Substitutions in a nanobody against a DUF5615 protein

The target is a DUF5615 domain-containing protein from Chromatiales: MKVLCDVHMPYRLVNQRRERGVDATHVNRILDGSETKDSEVAAFADANAMVLISKDRDFRDSHFLSGTPARLLRVTLGNLSNTALLALFEEHWDALACALAESPRYVELDSGGVIVFETTAHRTSW

The starting binder is a nanobody (VHH): QVQLVESGGGLVQVGGSLRLSCVVSGSIFSNNVMGWYRQAPGKRREMVADIFSNGVILYAGSVKGRFTISRDNAKKTSYLQMNNVKPEDTGVYYCRLKDGREYWGQGTQVTVSS

In silico complex, binder last:
Amino acid sequence: MKVLCDVHMPYRLVNQRRERGVDATHVNRILDGSETKDSEVAAFADANAMVLISKDRDFRDSHFLSGTPARLLRVTLGNLSNTALLALFEEHWDALACALAESPRYVELDSGGVIVFETTAHRTSW
Amino acid sequence: QVQLVESGGGLVQVGGSLRLSCVVSGSIFSNNVMGWYRQAPGKRREMVADIFSNGVILYAGSVKGRFTISRDNAKKTSYLQMNNVKPEDTGVYYCRLKDGREYWGQGTQVTVSS
Repeated sequence: MKVLCDVHMPYRLVNQRRERGVDATHVNRILDGSETKDSEVAAFADANAMVLISKDRDFRDSHFLSGTPARLLRVTLGNLSNTALLALFEEHWDALACALAESPRYVELDSGGVIVFETTAHRTSW
Repeated sequence: QVQLVESGGGLVQVGGSLRLSCVVSGSIFSNNVMGWYRQAPGKRREMVADIFSNGVILYAGSVKGRFTISRDNAKKTSYLQMNNVKPEDTGVYYCRLKDGREYWGQGTQVTVSS
């Protein structure tokens, strides 16, 4: 599985996942780095078959409204220390990787664990 | 200019029901998200429910099965039906609209009493 960590994710997370054999990249090391627009980050992730990892609700909104990023992991906890964040990823990685093997997919990670959101394509007449 | 006006807040007994409404005035893009967020005293504002213009609905785990969000696009209105309310549902409920630009209402107080 390939992952892209957005600008707000710590480099320590990228390094931890790489040590576990994950193909992990930080957005600061691609495109325009920290100046890369959100739409470009999402498009890059999709073009490279990457899961985007972010805290940003705007990526969730675009995932559901526009289909991009196709695979999104959102960390929904606010002021987590890096140590606590790494511990959550260590504890839950197998579940995260399993859930994010499918596309399209939206997953949240919080202190309670992994939450997989069913993409309901039910279109009611508006 | 876009304005969001919440209504329907108030005092409700534990296990009771309450219905919140949010009316959007002004011009908005059709591709949008409407939602309800709440803030309890001493806590951060948290998502309760979001409803997308394409019909996708998301709930916070703490309210799933008890609350129902819906929208009427012709009236530019979202609704939050709150059933089987609990003391932890107490807080200020804010309407949210995102259509590329983000807007918030002024909030409506919900107080759950035993």

Nothing here is measured: the structures and the effects on binding all come from a model that predicts structure. Residues are numbered sequentially along each chain, not by an antibody scheme.

The site centres on a target helix, where charged R57, D58, R60 and D61 lie beside hydrophobic F64 and L65, with F117 on a nearby strand. The binder's D50, in the CDR2 loop, forms a salt bridge with target R60, while its CDR3 residues R96 and K98 pair with target D61 and D58. Its CDR1 and CDR2 cover the hydrophobic pair. Each step starts from the best design so far.

What does N54Y, in the binder's CDR2, do?

Result: Predicted binding is far weaker. Asparagine hydrogen-bonds to the backbone of target F64, whereas tyrosine rests against target F64 and H122, and the binder shifts. The new packing seems a poor exchange for that bond.

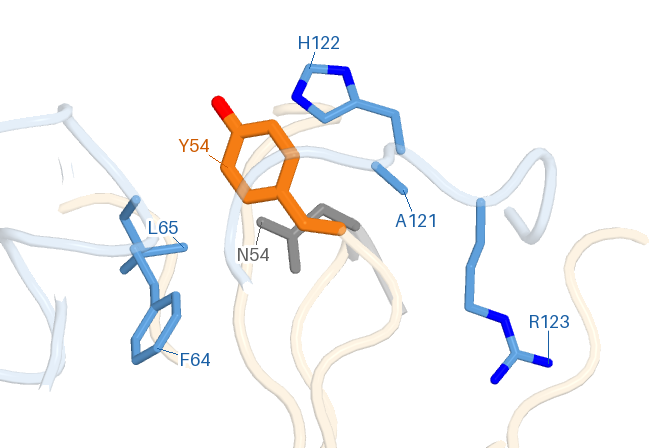
N54Y near target F64 and H122, with the old side chain in gray, the new one in orange and target residues in blue. These views use one predicted model apiece and draw its polar contacts as dashes; a bond that most other predictions lack is treated as absent in the text.

What about one more carbon nearby in CDR2, with V56L?

Result: The design ranks worse. Leucine keeps valine's contact with target F64 and also reaches A121, so the contacts do not explain the decline.

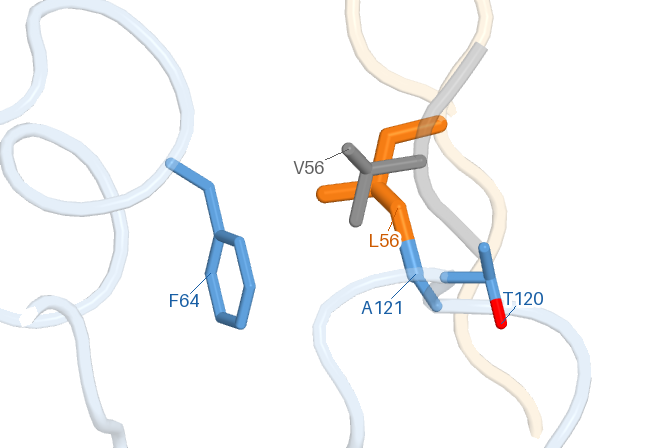
V56L beside target F64, T120 and A121.

Suppose CDR2 trades a ring for a branched side chain, with F52I. What follows?

Result: Computed binding goes down sharply. Phenylalanine lies across target D61, F64 and L65, and with isoleucine the model cannot place the binder reliably. A broad, flat ring probably covers this face of the helix better.

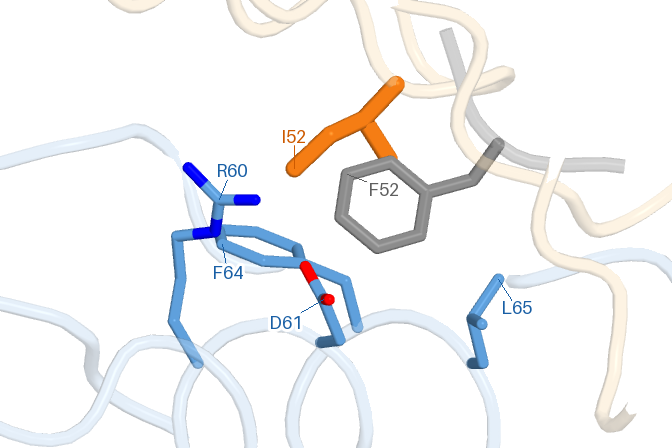
F52I with target D61, F64 and L65.

How does the binder respond to a new ring, with V56F?

Result: It ranks about the same, and valine stays. Phenylalanine touches target T120 and A121 as well as F64, but that extra reach brings no predicted benefit.

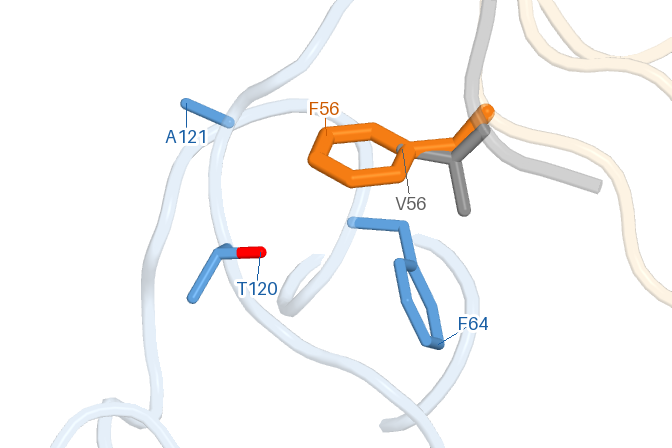
V56F near target F64, T120 and A121.

What happens when V33M in CDR1 joins D50Q, F52Y and S53K in CDR2?

Result: The variant is much less likely to bind, by the model, and has no dependable pose. Neutral glutamine cannot keep the salt bridge to target R60, and the side chains facing target D61 and L65 change too. No single substitution can be blamed.

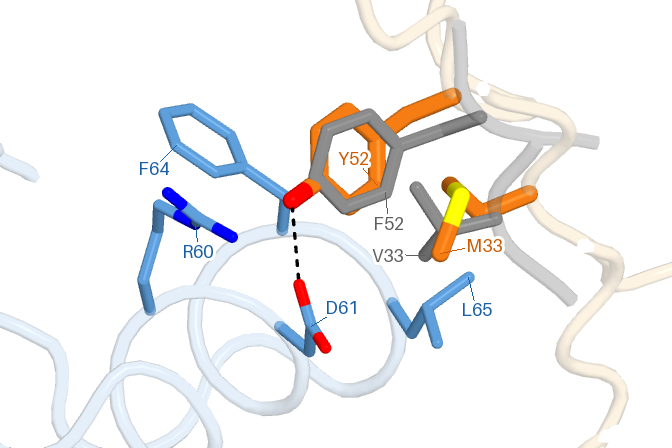
F52Y and V33M with target R60, D61, F64 and L65.

Back at binder position 54, how does N54H fare?

Result: Predicted binding is essentially unchanged, so asparagine remains. Histidine preserves the hydrogen bond to the backbone of target F64, which tyrosine loses. This suggests that the bond matters more here than the exact side chain supplying it.

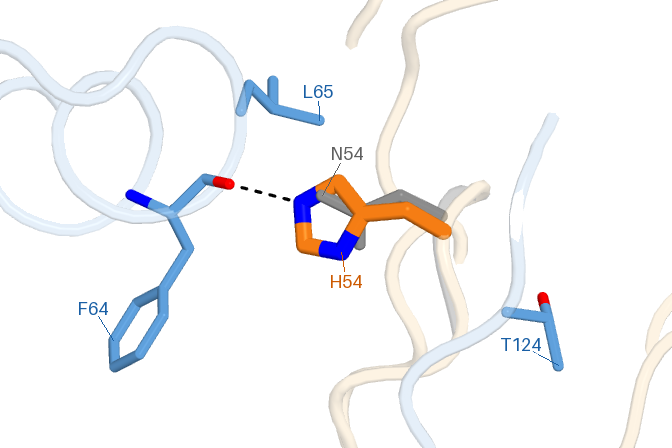
N54H beside target F64 and L65.

What if the binder reverses a charge, with D50K?

Result: It ranks far worse, and its placement becomes uncertain. Aspartate pairs with the positive R60 of the target, so lysine probably turns an attraction into a repulsion.

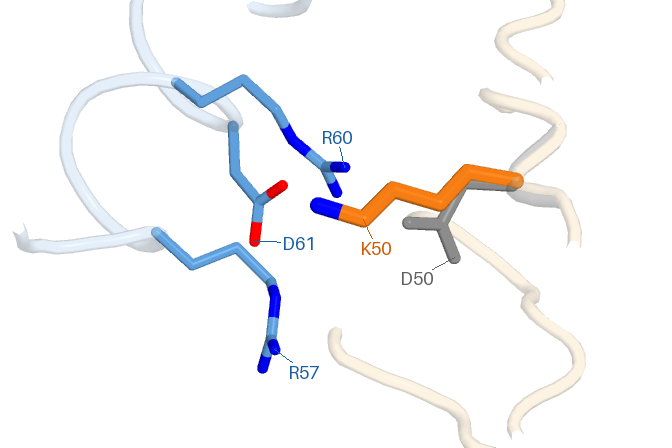
D50K overlaid on the earlier pose, near target R57, R60 and D61.

How do D50Y, S53Y and Y59M in CDR2 combine with R96H in CDR3?

Result: They are predicted to weaken binding greatly, and no convincing complex emerges. Binder S53 and Y59 have little contact to lose, but D50 and R96 form salt bridges with target R60 and D61. Removing both charges is a plausible cause.

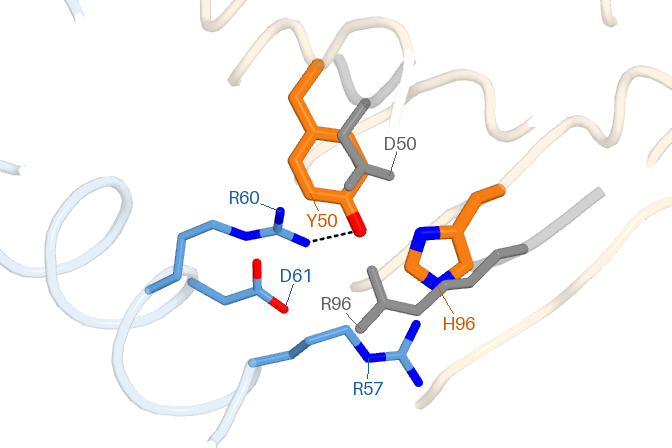
R96H and D50Y with target R57, R60 and D61.

And what of D50G, L58F, R96Y and K98V, across the same two loops?

Result: Computed binding falls steeply, with no trustworthy pose. The binder gives up its charged partners for target R60, D61 and D58 at once, which probably suits this helix poorly. The effect of L58F cannot be separated out.

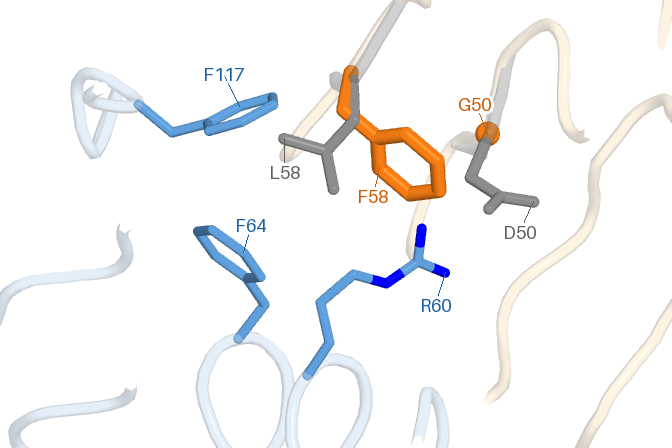
L58F and D50G overlaid on the earlier pose, near target R60, F64 and F117.

What would you expect from D50R?

Result: Predicted binding is much weaker, and the model cannot settle the binder in place. Arginine, like lysine, puts a positive charge where aspartate pairs with target R60. Both single substitutions point to a preference for negative charge here.

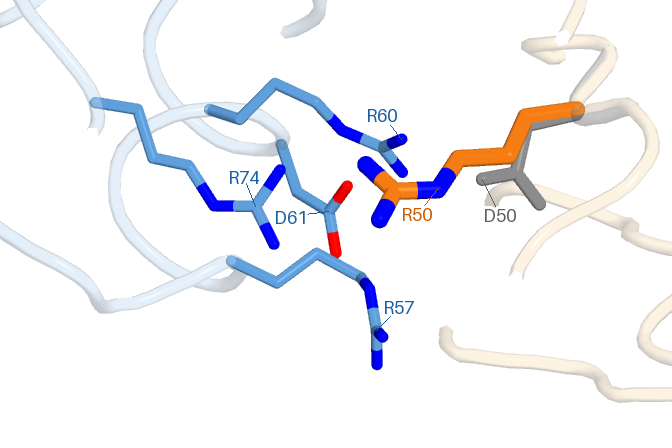
D50R overlaid on the earlier pose, near target R57, R60 and D61.

Where do N31S, V56I, L58F and E102D, spread over all three CDRs, leave the design?

Result: It ranks about level, and the set is not kept. Binder I56 still meets target F64, and F58 adds target Y106 to leucine's contacts with R60, F64 and F117. Meanwhile, binder S31 only grazes target L65, and D102 sits near the like charge of target D58. Gains and losses may cancel.

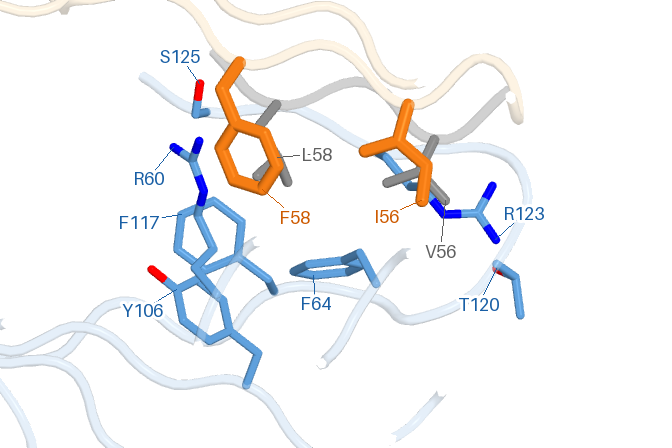
L58F and V56I with target R60, F64, Y106 and F117.

What comes of reshaping CDR2 with F52V, G55M, V56Y and L58W?

Result: Computed binding holds roughly steady, and the starting design stays. The binder shifts, its V52 scarcely reaches target F64, and its Y37 and N54 lose their hydrogen bonds. In exchange, binder Y56 and W58 both lie against target F64 and F117, and hydrogen-bond to the target's E118 backbone and E108, respectively. These rings may compensate for the losses.

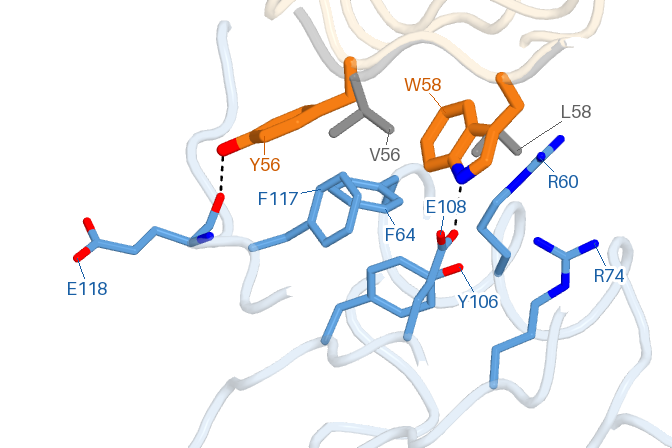
L58W and V56Y with target F64, E108, F117 and E118.

What does a polar side chain do in CDR2, with I51T?

Result: The design ranks better and becomes the best design so far, carrying T51 forward. Neither isoleucine nor threonine has a lasting contact with the target. An effect on loop shape is possible, but the contacts offer no explanation.

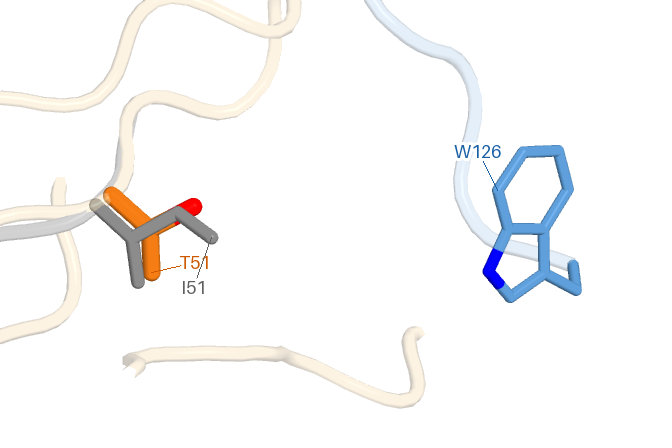
I51T with target W126.

On that background, how do N31S, N54S, G55S and L58I fare?

Result: By the model, the variant is far less likely to bind, and its position is unresolved. Binder N31 and G55 only brush the target, whereas N54 bonds to the backbone of target F64 and L58 leans on target R60 and F64. Serine may be too short for that bond, though this step does not isolate it.

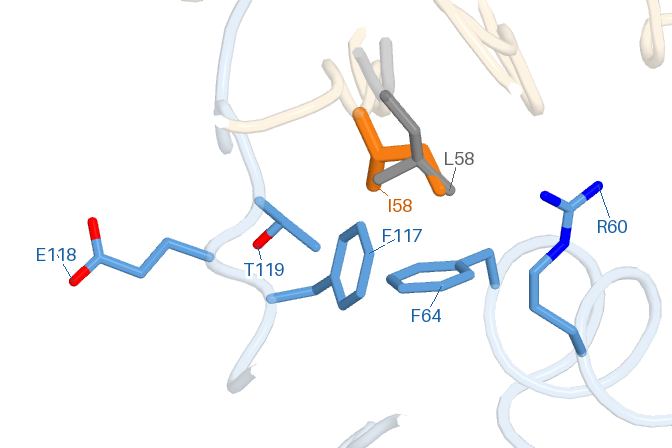
L58I near target R60, F64 and F117.

What does V56I do as a single substitution?

Result: Predicted binding hardly moves, and valine is retained. Isoleucine keeps the contact with target F64 and adds T119. Once again, more reach from this position earns nothing in the model.

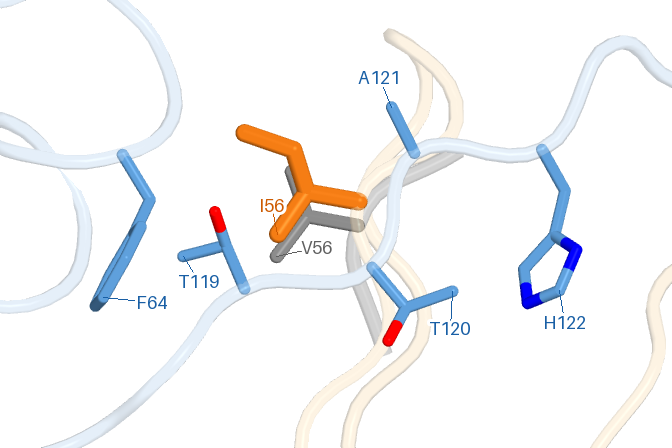
V56I beside target F64 and T119.

Now consider N31S and N32K in CDR1, F52Y in CDR2 and E102D in CDR3. What is your guess?

Result: Together they are predicted to strengthen binding, and all four join T51 in the best design so far. Binder Y52 keeps the ring's packing against target D61, F64 and L65 and adds hydrogen bonds to R60 and D61. Binder K32 now rests on target L65, while S31 loses touch. Binder D102 retains the salt bridge to target R57 that E102 makes in the preceding design, although it lies near target D58.

Tyrosine's ring and hydroxyl seem suited to this border between hydrophobic and charged surface. It cannot take sole credit, however: it is never tested alone, and it also appears in the poorly ranked set containing D50Q.

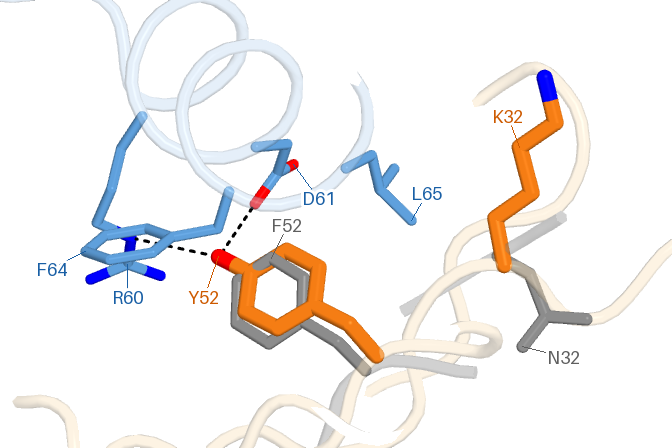
F52Y and N32K with target R60, D61, F64 and L65.

From here, what follows from N54S, G55S, L58Y and R96Y?

Result: The design ranks far worse and has no reliable placement. Before the change, binder N54 bonds to the backbone of target F64 and L65, L58 touches target F64, and R96 pairs with target D61. Disturbing these may outweigh any relief from taking a positive charge away from target R57 and R60.

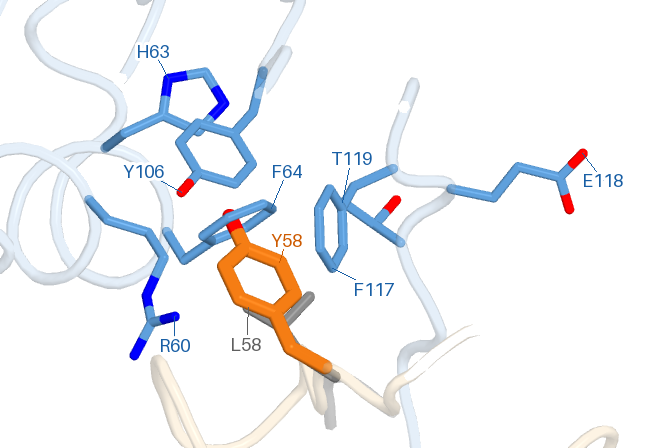
L58Y overlaid on the earlier pose, near target R60, F64 and F117.

How about Y52L, G55Y, L58N and K98Y?

Result: Computed binding drops a long way, leaving the pose in doubt. The binder loses the ring and hydroxyl of Y52, a hydrophobic partner for target F64 at position 58, and the lysine that now pairs with target D58 and D61. Any of these could contribute.

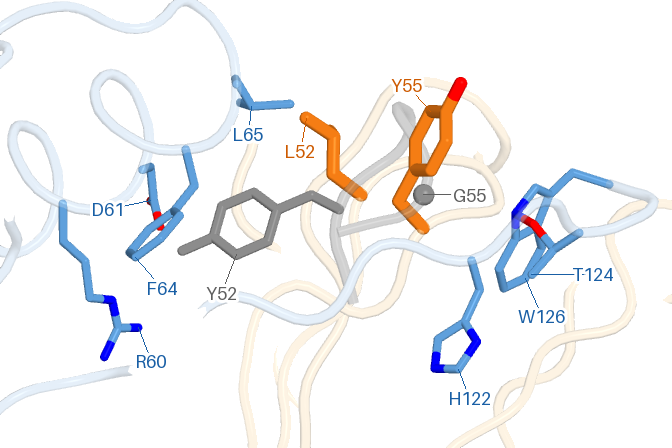
Y52L and G55Y with target D61, F64, L65 and H122.

What happens with D50V, Y52R, N54F and D102N?

Result: Predicted binding is far weaker, with no well-defined complex. The acidic partners for target R60 and R57 disappear, arginine brings positive charge toward target R60, and phenylalanine's side chain cannot make asparagine's hydrogen bonds. All are plausible costs, but their shares are unknown.

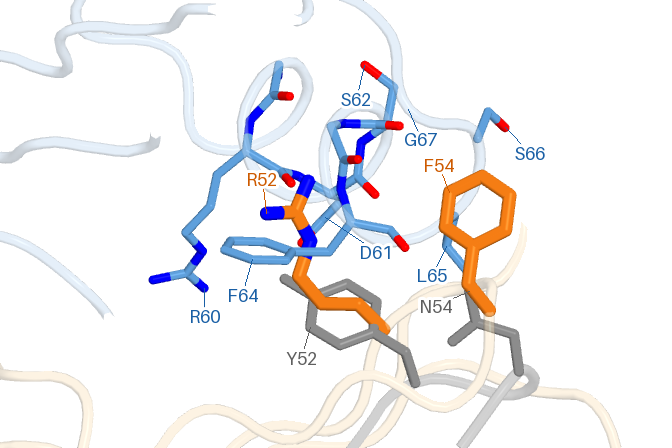
Y52R and N54F with target R60, D61, F64 and L65.

The best design overall carries N31S, N32K, I51T, F52Y and E102D. It ranks far better than the start, and the model has moderate confidence in its interface.

Its sequence is: QVQLVESGGGLVQVGGSLRLSCVVSGSIFSSKVMGWYRQAPGKRREMVADTYSNGVILYAGSVKGRFTISRDNAKKTSYLQMNNVKPEDTGVYYCRLKDGRDYWGQGTQVTVSS

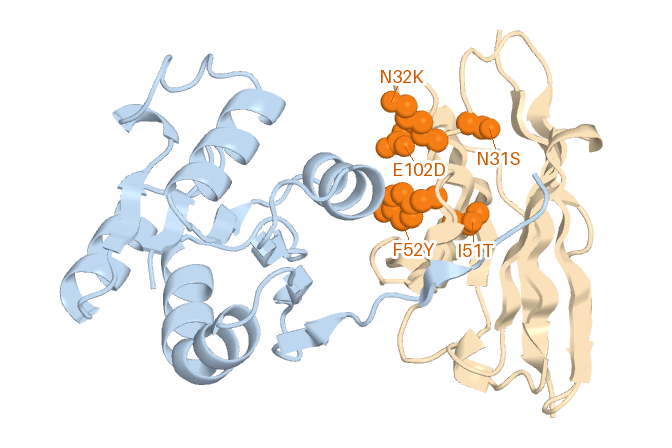
The final complex, with the target in pale blue, the binder in pale orange and side chains that differ from the start as orange spheres.

What, then, does this target want from a binder? The predictions favor matching the charges on its helix: binder D50 against target R60, D102 against target R57, and R96 and K98 against the target's acidic D61 and D58. The case is clearest for D50, since the others change only in combinations.

Over target F64 and L65, they favor an aromatic ring at binder position 52, tyrosine in the best design, and a side chain at 54 that can hydrogen-bond to the target backbone, such as asparagine or histidine. Valine suffices at binder position 56, and 58 accepts leucine or, in some combinations, an aromatic ring. Threonine is favored at 51 for reasons the contacts do not show, while S31 and K32 are supported only as part of a group.

The predictions argue against positive charge at binder position 50, tyrosine at 54, leucine at 56, removing several salt bridges together, and giving up the ring at 52 without new contacts to compensate.